Researcher: This site on mitochondrial monothiol glutaredoxin-5 from saccharomyceta mixes exposed aromatic rings with acidic and basic side chains. How does a minibinder cover the greasy parts while accommodating the charges?

Target: MFSRTAFSALAGQALRPRRNPLLSPRFAQLQKSFLSTETRQAIDKAVASAPVVLFMKGTPETPQCGFSRASIQILGLQGVNPEKFTAFNVLEDEELRAGIKEYSEWPTIPQLYVNKEFVGGTDIMMSMHQDGSLAKLLEEQDVLVPAEGESDGSSSS

Starting binder: EVIRDPRLARRARRYLRRALRRVRRHGDEFLNFFLMEYLYDEYEERFERMLEEAGVRDDVIDDIILNGYVYFEGDDLYVTLRYGGREFRLRFRQ

This is the structural model for those sequences.
Amino acid sequence: MFSRTAFSALAGQALRPRRNPLLSPRFAQLQKSFLSTETRQAIDKAVASAPVVLFMKGTPETPQCGFSRASIQILGLQGVNPEKFTAFNVLEDEELRAGIKEYSEWPTIPQLYVNKEFVGGTDIMMSMHQDGSLAKLLEEQDVLVPAEGESDGSSSS
Amino acid sequence: EVIRDPRLARRARRYLRRALRRVRRHGDEFLNFFLMEYLYDEYEERFERMLEEAGVRDDVIDDIILNGYVYFEGDDLYVTLRYGGREFRLRFRQ
Repeated sequence: MFSRTAFSALAGQALRPRRNPLLSPRFAQLQKSFLSTETRQAIDKAVASAPVVLFMKGTPETPQCGFSRASIQILGLQGVNPEKFTAFNVLEDEELRAGIKEYSEWPTIPQLYVNKEFVGGTDIMMSMHQDGSLAKLLEEQDVLVPAEGESDGSSSS
Repeated sequence: EVIRDPRLARRARRYLRRALRRVRRHGDEFLNFFLMEYLYDEYEERFERMLEEAGVRDDVIDDIILNGYVYFEGDDLYVTLRYGGREFRLRFRQ
């Protein structure tokens, strides 16, 4: 099962201009764990953009690290509804890559959010996949493809 | 390959403790996977350069990294990667 995913919302927000020196690697180290307001707002919007959001390296179609690819594969195996899923590519901006780690207080990419709640990275997703708790979470949040495909319209109101 | 990072083991242990709070049970497989993910994120270029210099194709590097084996020995971390009967090692020393 292949998920259709768009990764454009955060990438379309000016995450690329040459940054002032405060955002250099050295100044980021000096600032320790602080998010800029701009970055925090962009992440808030990204996390709220779909019921299931994955911050990853690359895109679902072209993952650029094995951990990000594993996370996408796990979501595909779980049957996440592609209409309820959005991914964001953190390689497009180092401020985003560092910022999402501070936002979640989690040091690795990828990062999974379900209904705005941080779930974990690839290691957590793998553990939850193996013990069945990921499937349960996704079913409880109503983000899976219905058994008869997308036409099980019981939620049309 | 040897990489000097005096604080790496302490950082890895701190983040590992945070990860363990989010799972109900853990085993060596979880610890290994978490540490591989963390080390790869921190040292991606070094992992990739080592494998590329050894002639490993770019399209298989991900699988090699995902199947890496990580362990502590004292205050050092070691990573062993395997591909096609070949073995690649990194040592992250204090």

Modeller: The structures are computed rather than measured, as is every verdict on binding. Each mutant is compared with the parent sequence, the best design so far.

Researcher: Binder Phe30 rests on target Asp123 and Ile124. Binder Glu37 touches target Phe67 and hydrogen-bonds to Thr108, near the like-charged Asp123. How does F30A/E37D affect the favourability of binding?

Modeller: It falls sharply in the prediction, with no reliable pose. Both side chains shorten, but neither can be blamed individually.

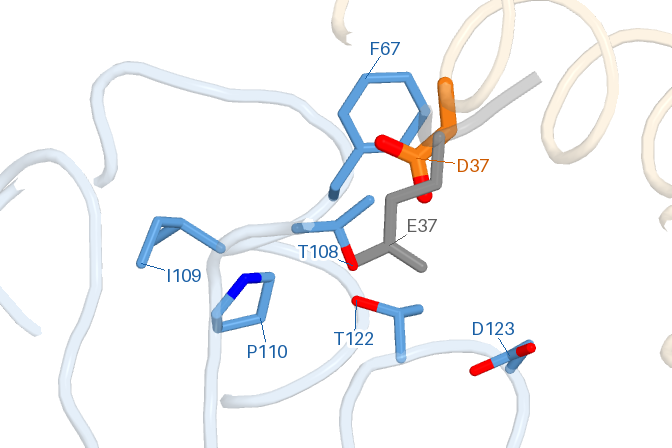
E37D near target Phe67, Thr108 and Asp123, with the old side chain gray, the new orange and target residues blue. Each close-up shows one of several predicted models, with close polar atoms joined by dashes; some don't hold up in repeat predictions, and the text doesn't count them.

Researcher: Binder Tyr38 lies against target Pro107 and Thr108, and binder Ile65 against Phe67. How does Y38R/I65N stack up?

Modeller: Far behind in the model, which cannot place it confidently. Making both positions more polar may sacrifice hydrophobic packing.

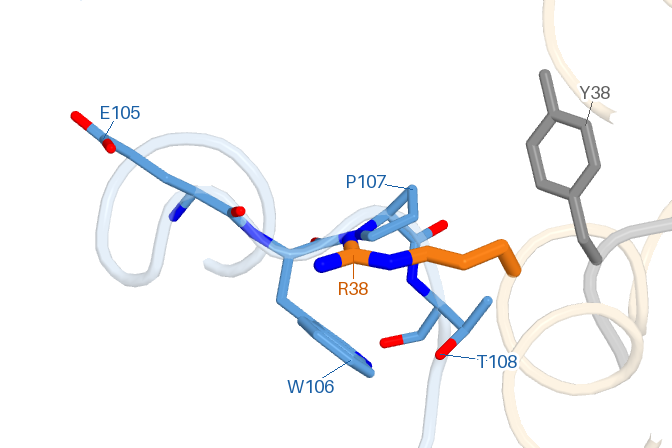
Y38R laid onto the parent's pose, near target Trp106, Pro107 and Thr108.

Researcher: Binder Asp41 forms salt bridges with target Lys57, Arg97 and Lys101. Does D41L bind more tightly or more loosely?

Modeller: Much more loosely, by prediction, and its placement is uncertain. Leucine presumably leaves that basic cluster without its partner.

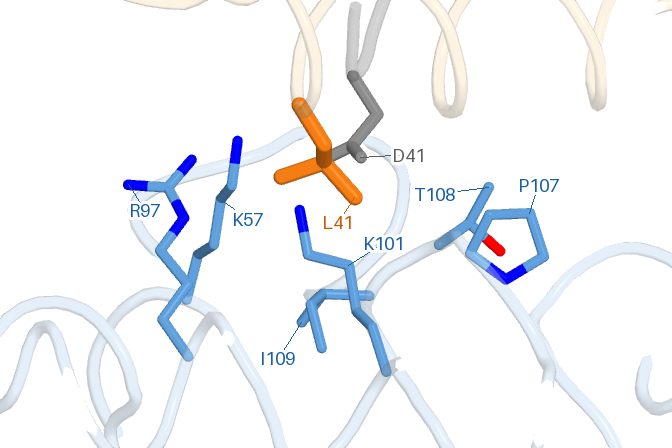
D41L near target Lys57, Arg97 and Lys101.

Researcher: Binder Phe33 contacts target Phe67, Thr122 and Asp123. Does F33I improve or worsen binding?

Modeller: It greatly improves predicted binding and becomes the parent sequence. Ile33 keeps Phe67 and Asp123 and trades Thr122 for Met126. A compact, branched side chain may seat the helix better, though the whole pose shifts too.

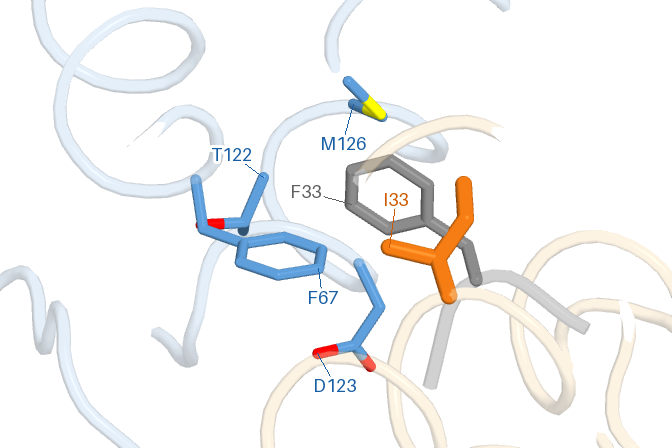
F33I near target Phe67, Thr122, Asp123 and Met126.

Researcher: Binder Glu37 now hydrogen-bonds to target Thr122, still near Asp123. True or false: E37N strengthens binding.

Modeller: False; computed binding is essentially unchanged, so the parent stays. Asn37 sheds the charge and bonds to target Ile109's backbone, but binder Tyr15 loses target Glu102 and Glu105. These effects may cancel.

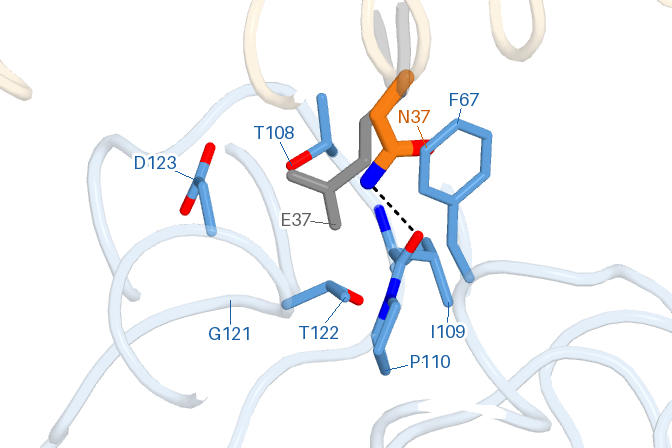
E37N near target Thr108, Ile109, Thr122 and Asp123.

Researcher: Binder Ala19 touches target Trp106 and Pro107, while binder Phe30 now covers Met126 and Ser127. What does A19L/F30P do?

Modeller: Predicted binding drops steeply. Leu19 finds no stable contact, and Pro30 only grazes target Asp123 and Ser127. Leucine may be too bulky, or proline may distort the second helix.

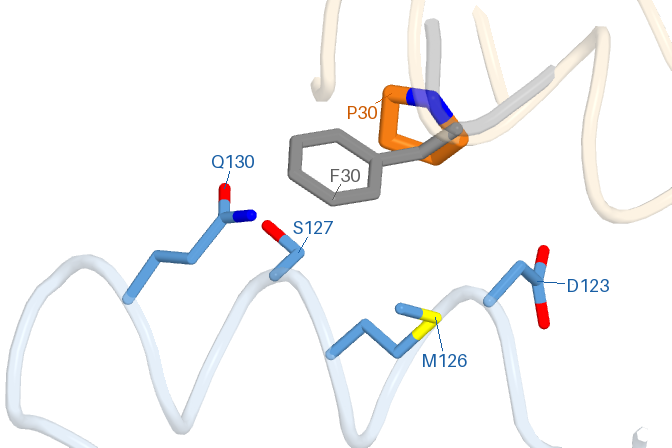
F30P near target Asp123, Met126 and Ser127.

Researcher: Binder Ala12 has no lasting target contact, and binder Leu66 touches target Phe67. Where does A12L/L66F stand?

Modeller: Ahead in the model, so both mutations enter the parent sequence. Binder Phe66 spans target Gly66, Phe67, Ala70 and Met126, plausibly covering more nonpolar surface. Leu12 makes no steady contact, but the pose shifts and binder Leu16 reaches target Pro107, so credit cannot be divided.

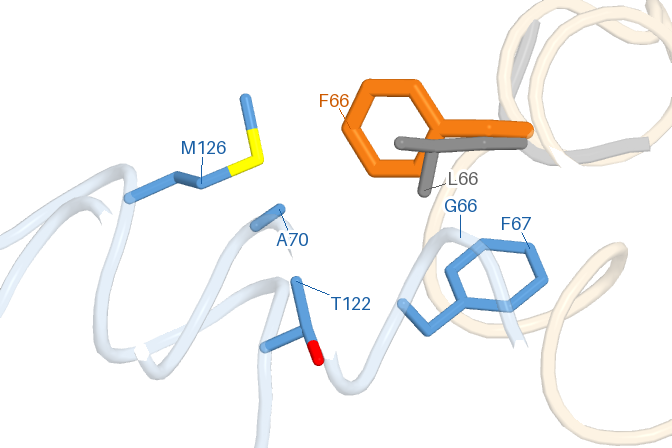
L66F near target Gly66, Phe67, Ala70 and Met126, with the old binder laid onto the new pose.

Researcher: Binder Phe34 packs against target Trp106, Pro107, Thr108 and Asp123, and binder Glu37 bonds to Thr122. Is F34Y/E37L tighter or looser?

Modeller: Far looser, as modelled. Tyr34 leaves the Trp106 loop for target Ile124 and a hydrogen bond with Ser127, while Leu37's side chain cannot hydrogen-bond. Either change could be costly.

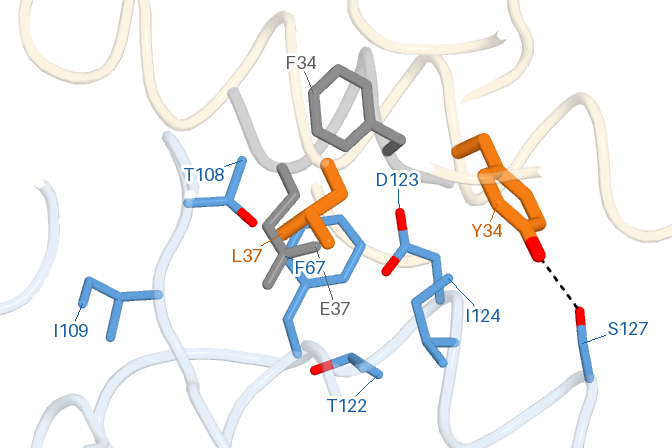
F34Y/E37L near target Phe67, Thr108, Asp123, Ile124 and Ser127.

Researcher: Binder Arg22 lies on target Trp106, and binder Leu31 has no steady partner on the target. Does R22Y/L31P help or hurt?

Modeller: It hurts predicted binding badly. Tyr22 moves to target Phe118 and Ile124, and the first helix loses contacts with Trp106 and Pro107. Pro31 stays off the target but may disrupt its own helix.

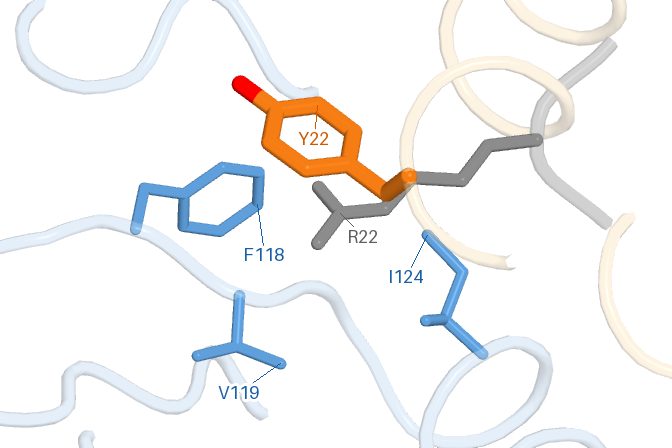
R22Y near target Phe118, Val119 and Ile124, with the old binder laid onto the new pose.

Researcher: True or false: L31R, alone at that noncontacting position, strengthens binding.

Modeller: False; computed binding weakens. Arg31 makes no steady contact either, yet the pose shifts and the first helix loses contacts with target Pro107 and Glu105. Leucine may support the binder's own fold.

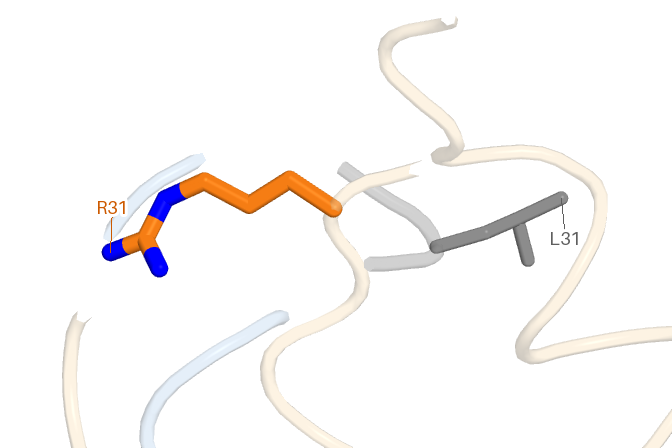
L31R with the old binder laid onto the new pose and no target residue near enough to draw.

Researcher: Binder Phe30 now spans target Asp123, Met126, Ser127 and Gln130. How does F30R affect binding?

Modeller: Predicted affinity falls a long way. Arg30 hydrogen-bonds to Gln130 but loses Met126, suggesting that a polar bond cannot replace the ring's hydrophobic packing.

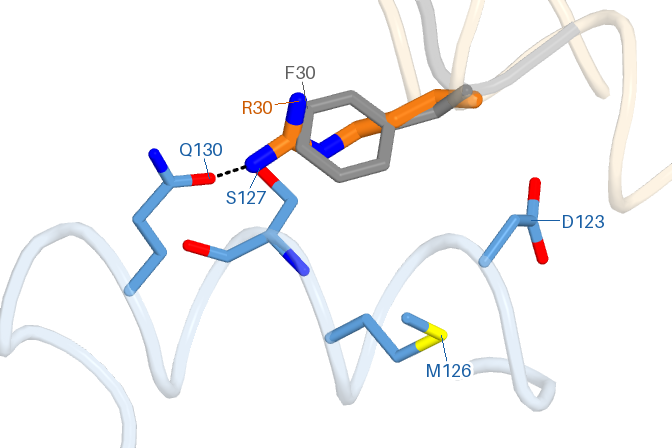
F30R near target Asp123, Met126, Ser127 and Gln130.

Researcher: Binder Asp41 still pairs with target Lys57, Arg97 and Lys101. How does D41E compare?

Modeller: Roughly level in the prediction, and the parent stays. Glu41 keeps those salt bridges and also touches target Thr108. Charge seems to matter more than length here.

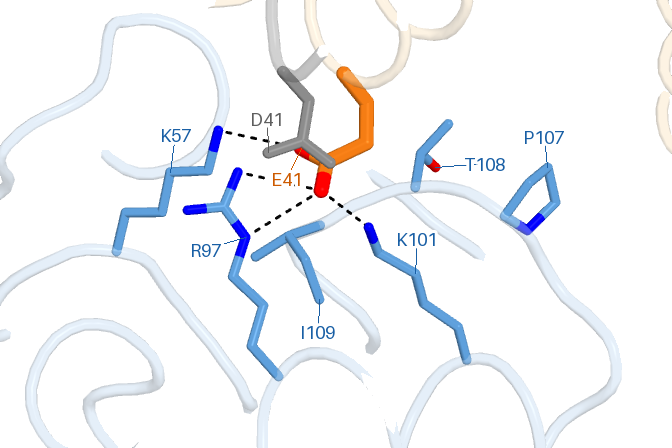
D41E near target Lys57, Arg97, Lys101 and Thr108.

Researcher: Binder Phe34 sits against the target's Trp106 loop, while binder Leu35 has no stable target contact. Does F34L/L35Q bind more tightly or loosely?

Modeller: Much more loosely, the model suggests, with no trustworthy pose. Losing the ring could cost packing, or Gln35 could unsettle the fold.

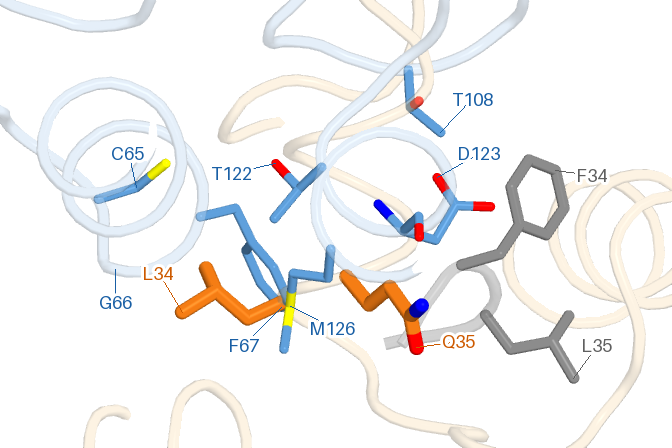
F34L/L35Q laid onto the parent's pose, near target Phe67, Thr108 and Asp123.

Researcher: Binder Arg22 touches target Trp106, and binder Ile33 touches Phe67, Asp123 and Met126. Is R22F/I33L better or worse?

Modeller: Far worse for predicted binding. Leu33 keeps the same partners, but Phe22 leaves Trp106 for target Ile124. That echoes Tyr22 and hints that rings displace the first helix, though neither mutation appears alone.

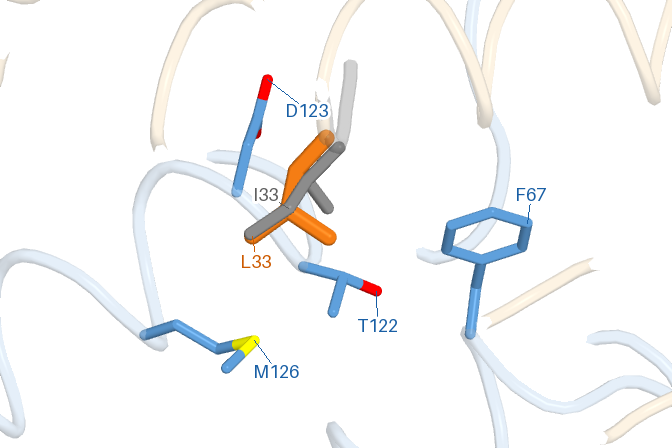
I33L near target Phe67, Asp123 and Met126.

Researcher: Binder Arg25 has no lasting target contact. Binder Glu37 touches target Phe67, Thr108 and Ile109 and bonds to Thr122, near Asp123. True or false: R25E/E37N strengthens binding.

Modeller: True, in the prediction, and this becomes the parent sequence. Asn37 bonds to Ile109's backbone and probably relieves repulsion from Asp123, while Glu25 stays off the target. Since E37N alone is neutral on an earlier parent, the gain could depend on Glu25 or the intervening mutations.

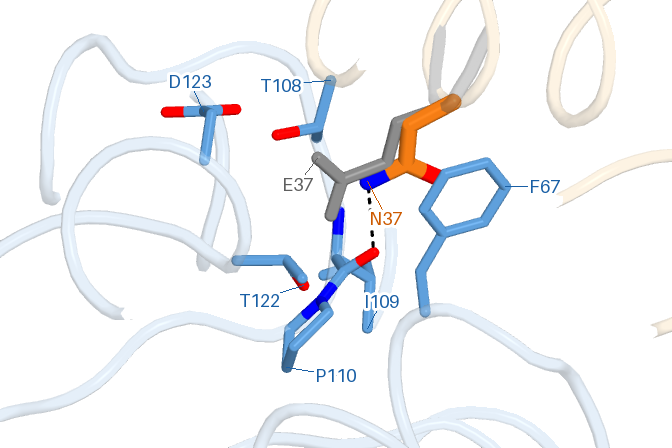
E37N near target Phe67, Thr108, Ile109 and Asp123.

Researcher: Binder Ile33 still meets target Phe67, Asp123 and Met126. What does I33V do?

Modeller: Computed binding is about the same, so isoleucine stays. Val33 keeps those partners, suggesting that a smaller branched side chain suffices.

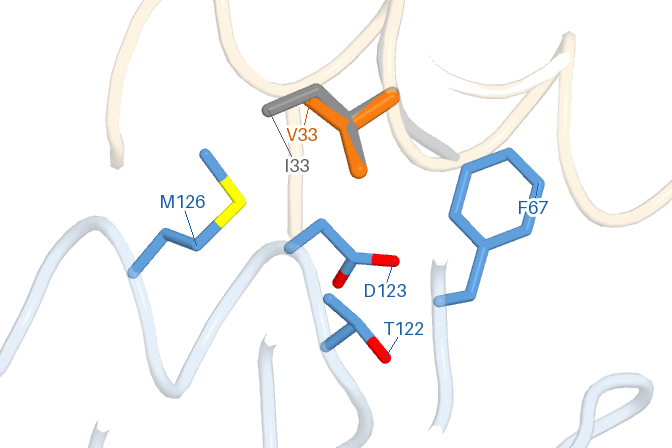
I33V near target Phe67, Asp123 and Met126.

Researcher: Binder His26 touches target Ile124 and hydrogen-bonds to Ser127. Binder Phe66 covers target Gly66, Phe67, Ala70 and Met126. How does H26Y/F66E stack up?

Modeller: Far behind, as modelled. Tyr26 loses steady contact, and Glu66 gains a salt bridge with target Arg69 but keeps only Gly66 of the old partners. The bridge apparently cannot offset the combined losses.

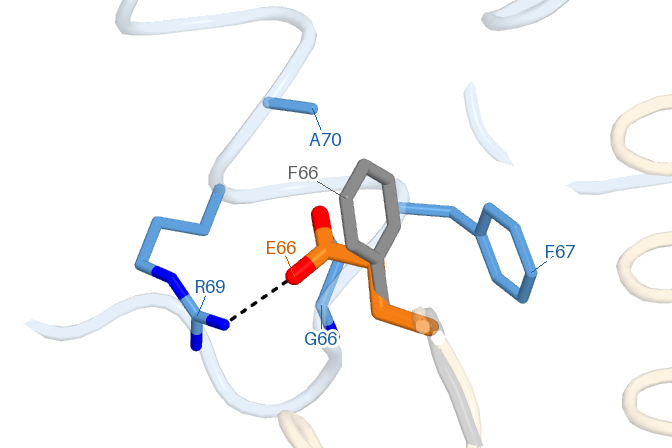
F66E near target Gly66, Phe67, Arg69 and Ala70, with the old binder laid onto the new pose.

Researcher: Binder Glu29 makes no stable target contact. Is E29D tighter or looser?

Modeller: Neither; it is expected to bind about as well, and the parent stays. Asp29 also lacks a steady partner and keeps the charge, so probably little changes.

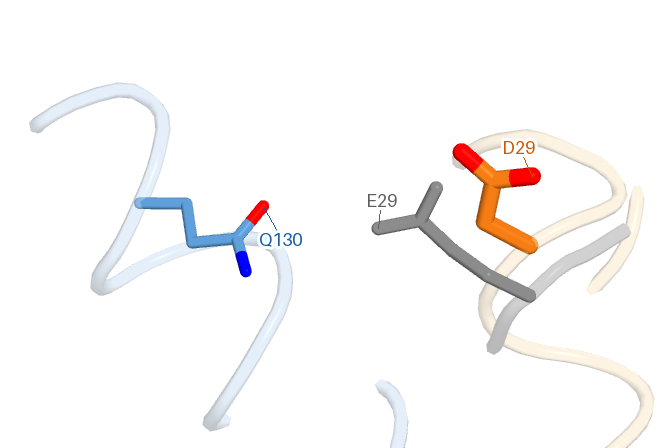
E29D near target Gln130.

Researcher: Which design is best overall?

Modeller: The one carrying A12L/R25E/F33I/E37N/L66F, predicted to bind far better than the start, with a confidently modelled interface.

Final binder: EVIRDPRLARRLRRYLRRALRRVREHGDEFLNIFLMNYLYDEYEERFERMLEEAGVRDDVIDDIIFNGYVYFEGDDLYVTLRYGGREFRLRFRQ

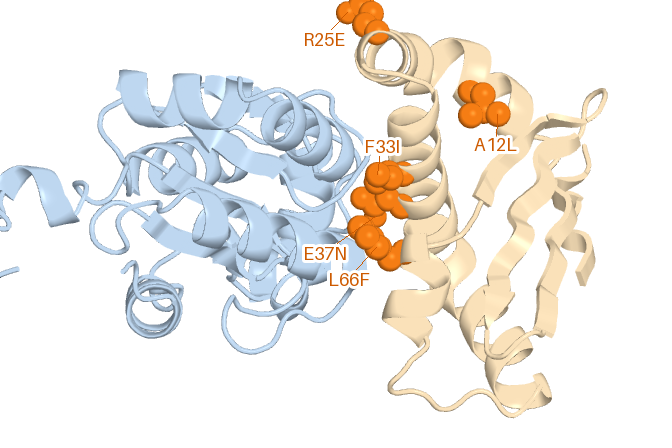
The final complex, with the target pale blue, the binder pale orange and side chains that differ from the start as orange spheres.

Researcher: What does this target want from a binder?

Modeller: The predictions favor hydrophobic cover around target Phe67 and Met126, with isoleucine or valine at binder position 33 and phenylalanine at 30 and, less certainly, 66. Position 41 needs an acid, aspartate or glutamate, facing target Lys57, Arg97 and Lys101. Neutral, polar asparagine suits position 37 near target Asp123.

On evidence from paired mutations, they also favor keeping binder Ala19, Arg22, Phe34 and Tyr38 against the target's Trp106 loop, His26 by Ser127, and Ile65 on Phe67. They disfavor trading packed rings for charges, putting proline in the second helix, and replacing binder Leu31, even though it lies off the interface.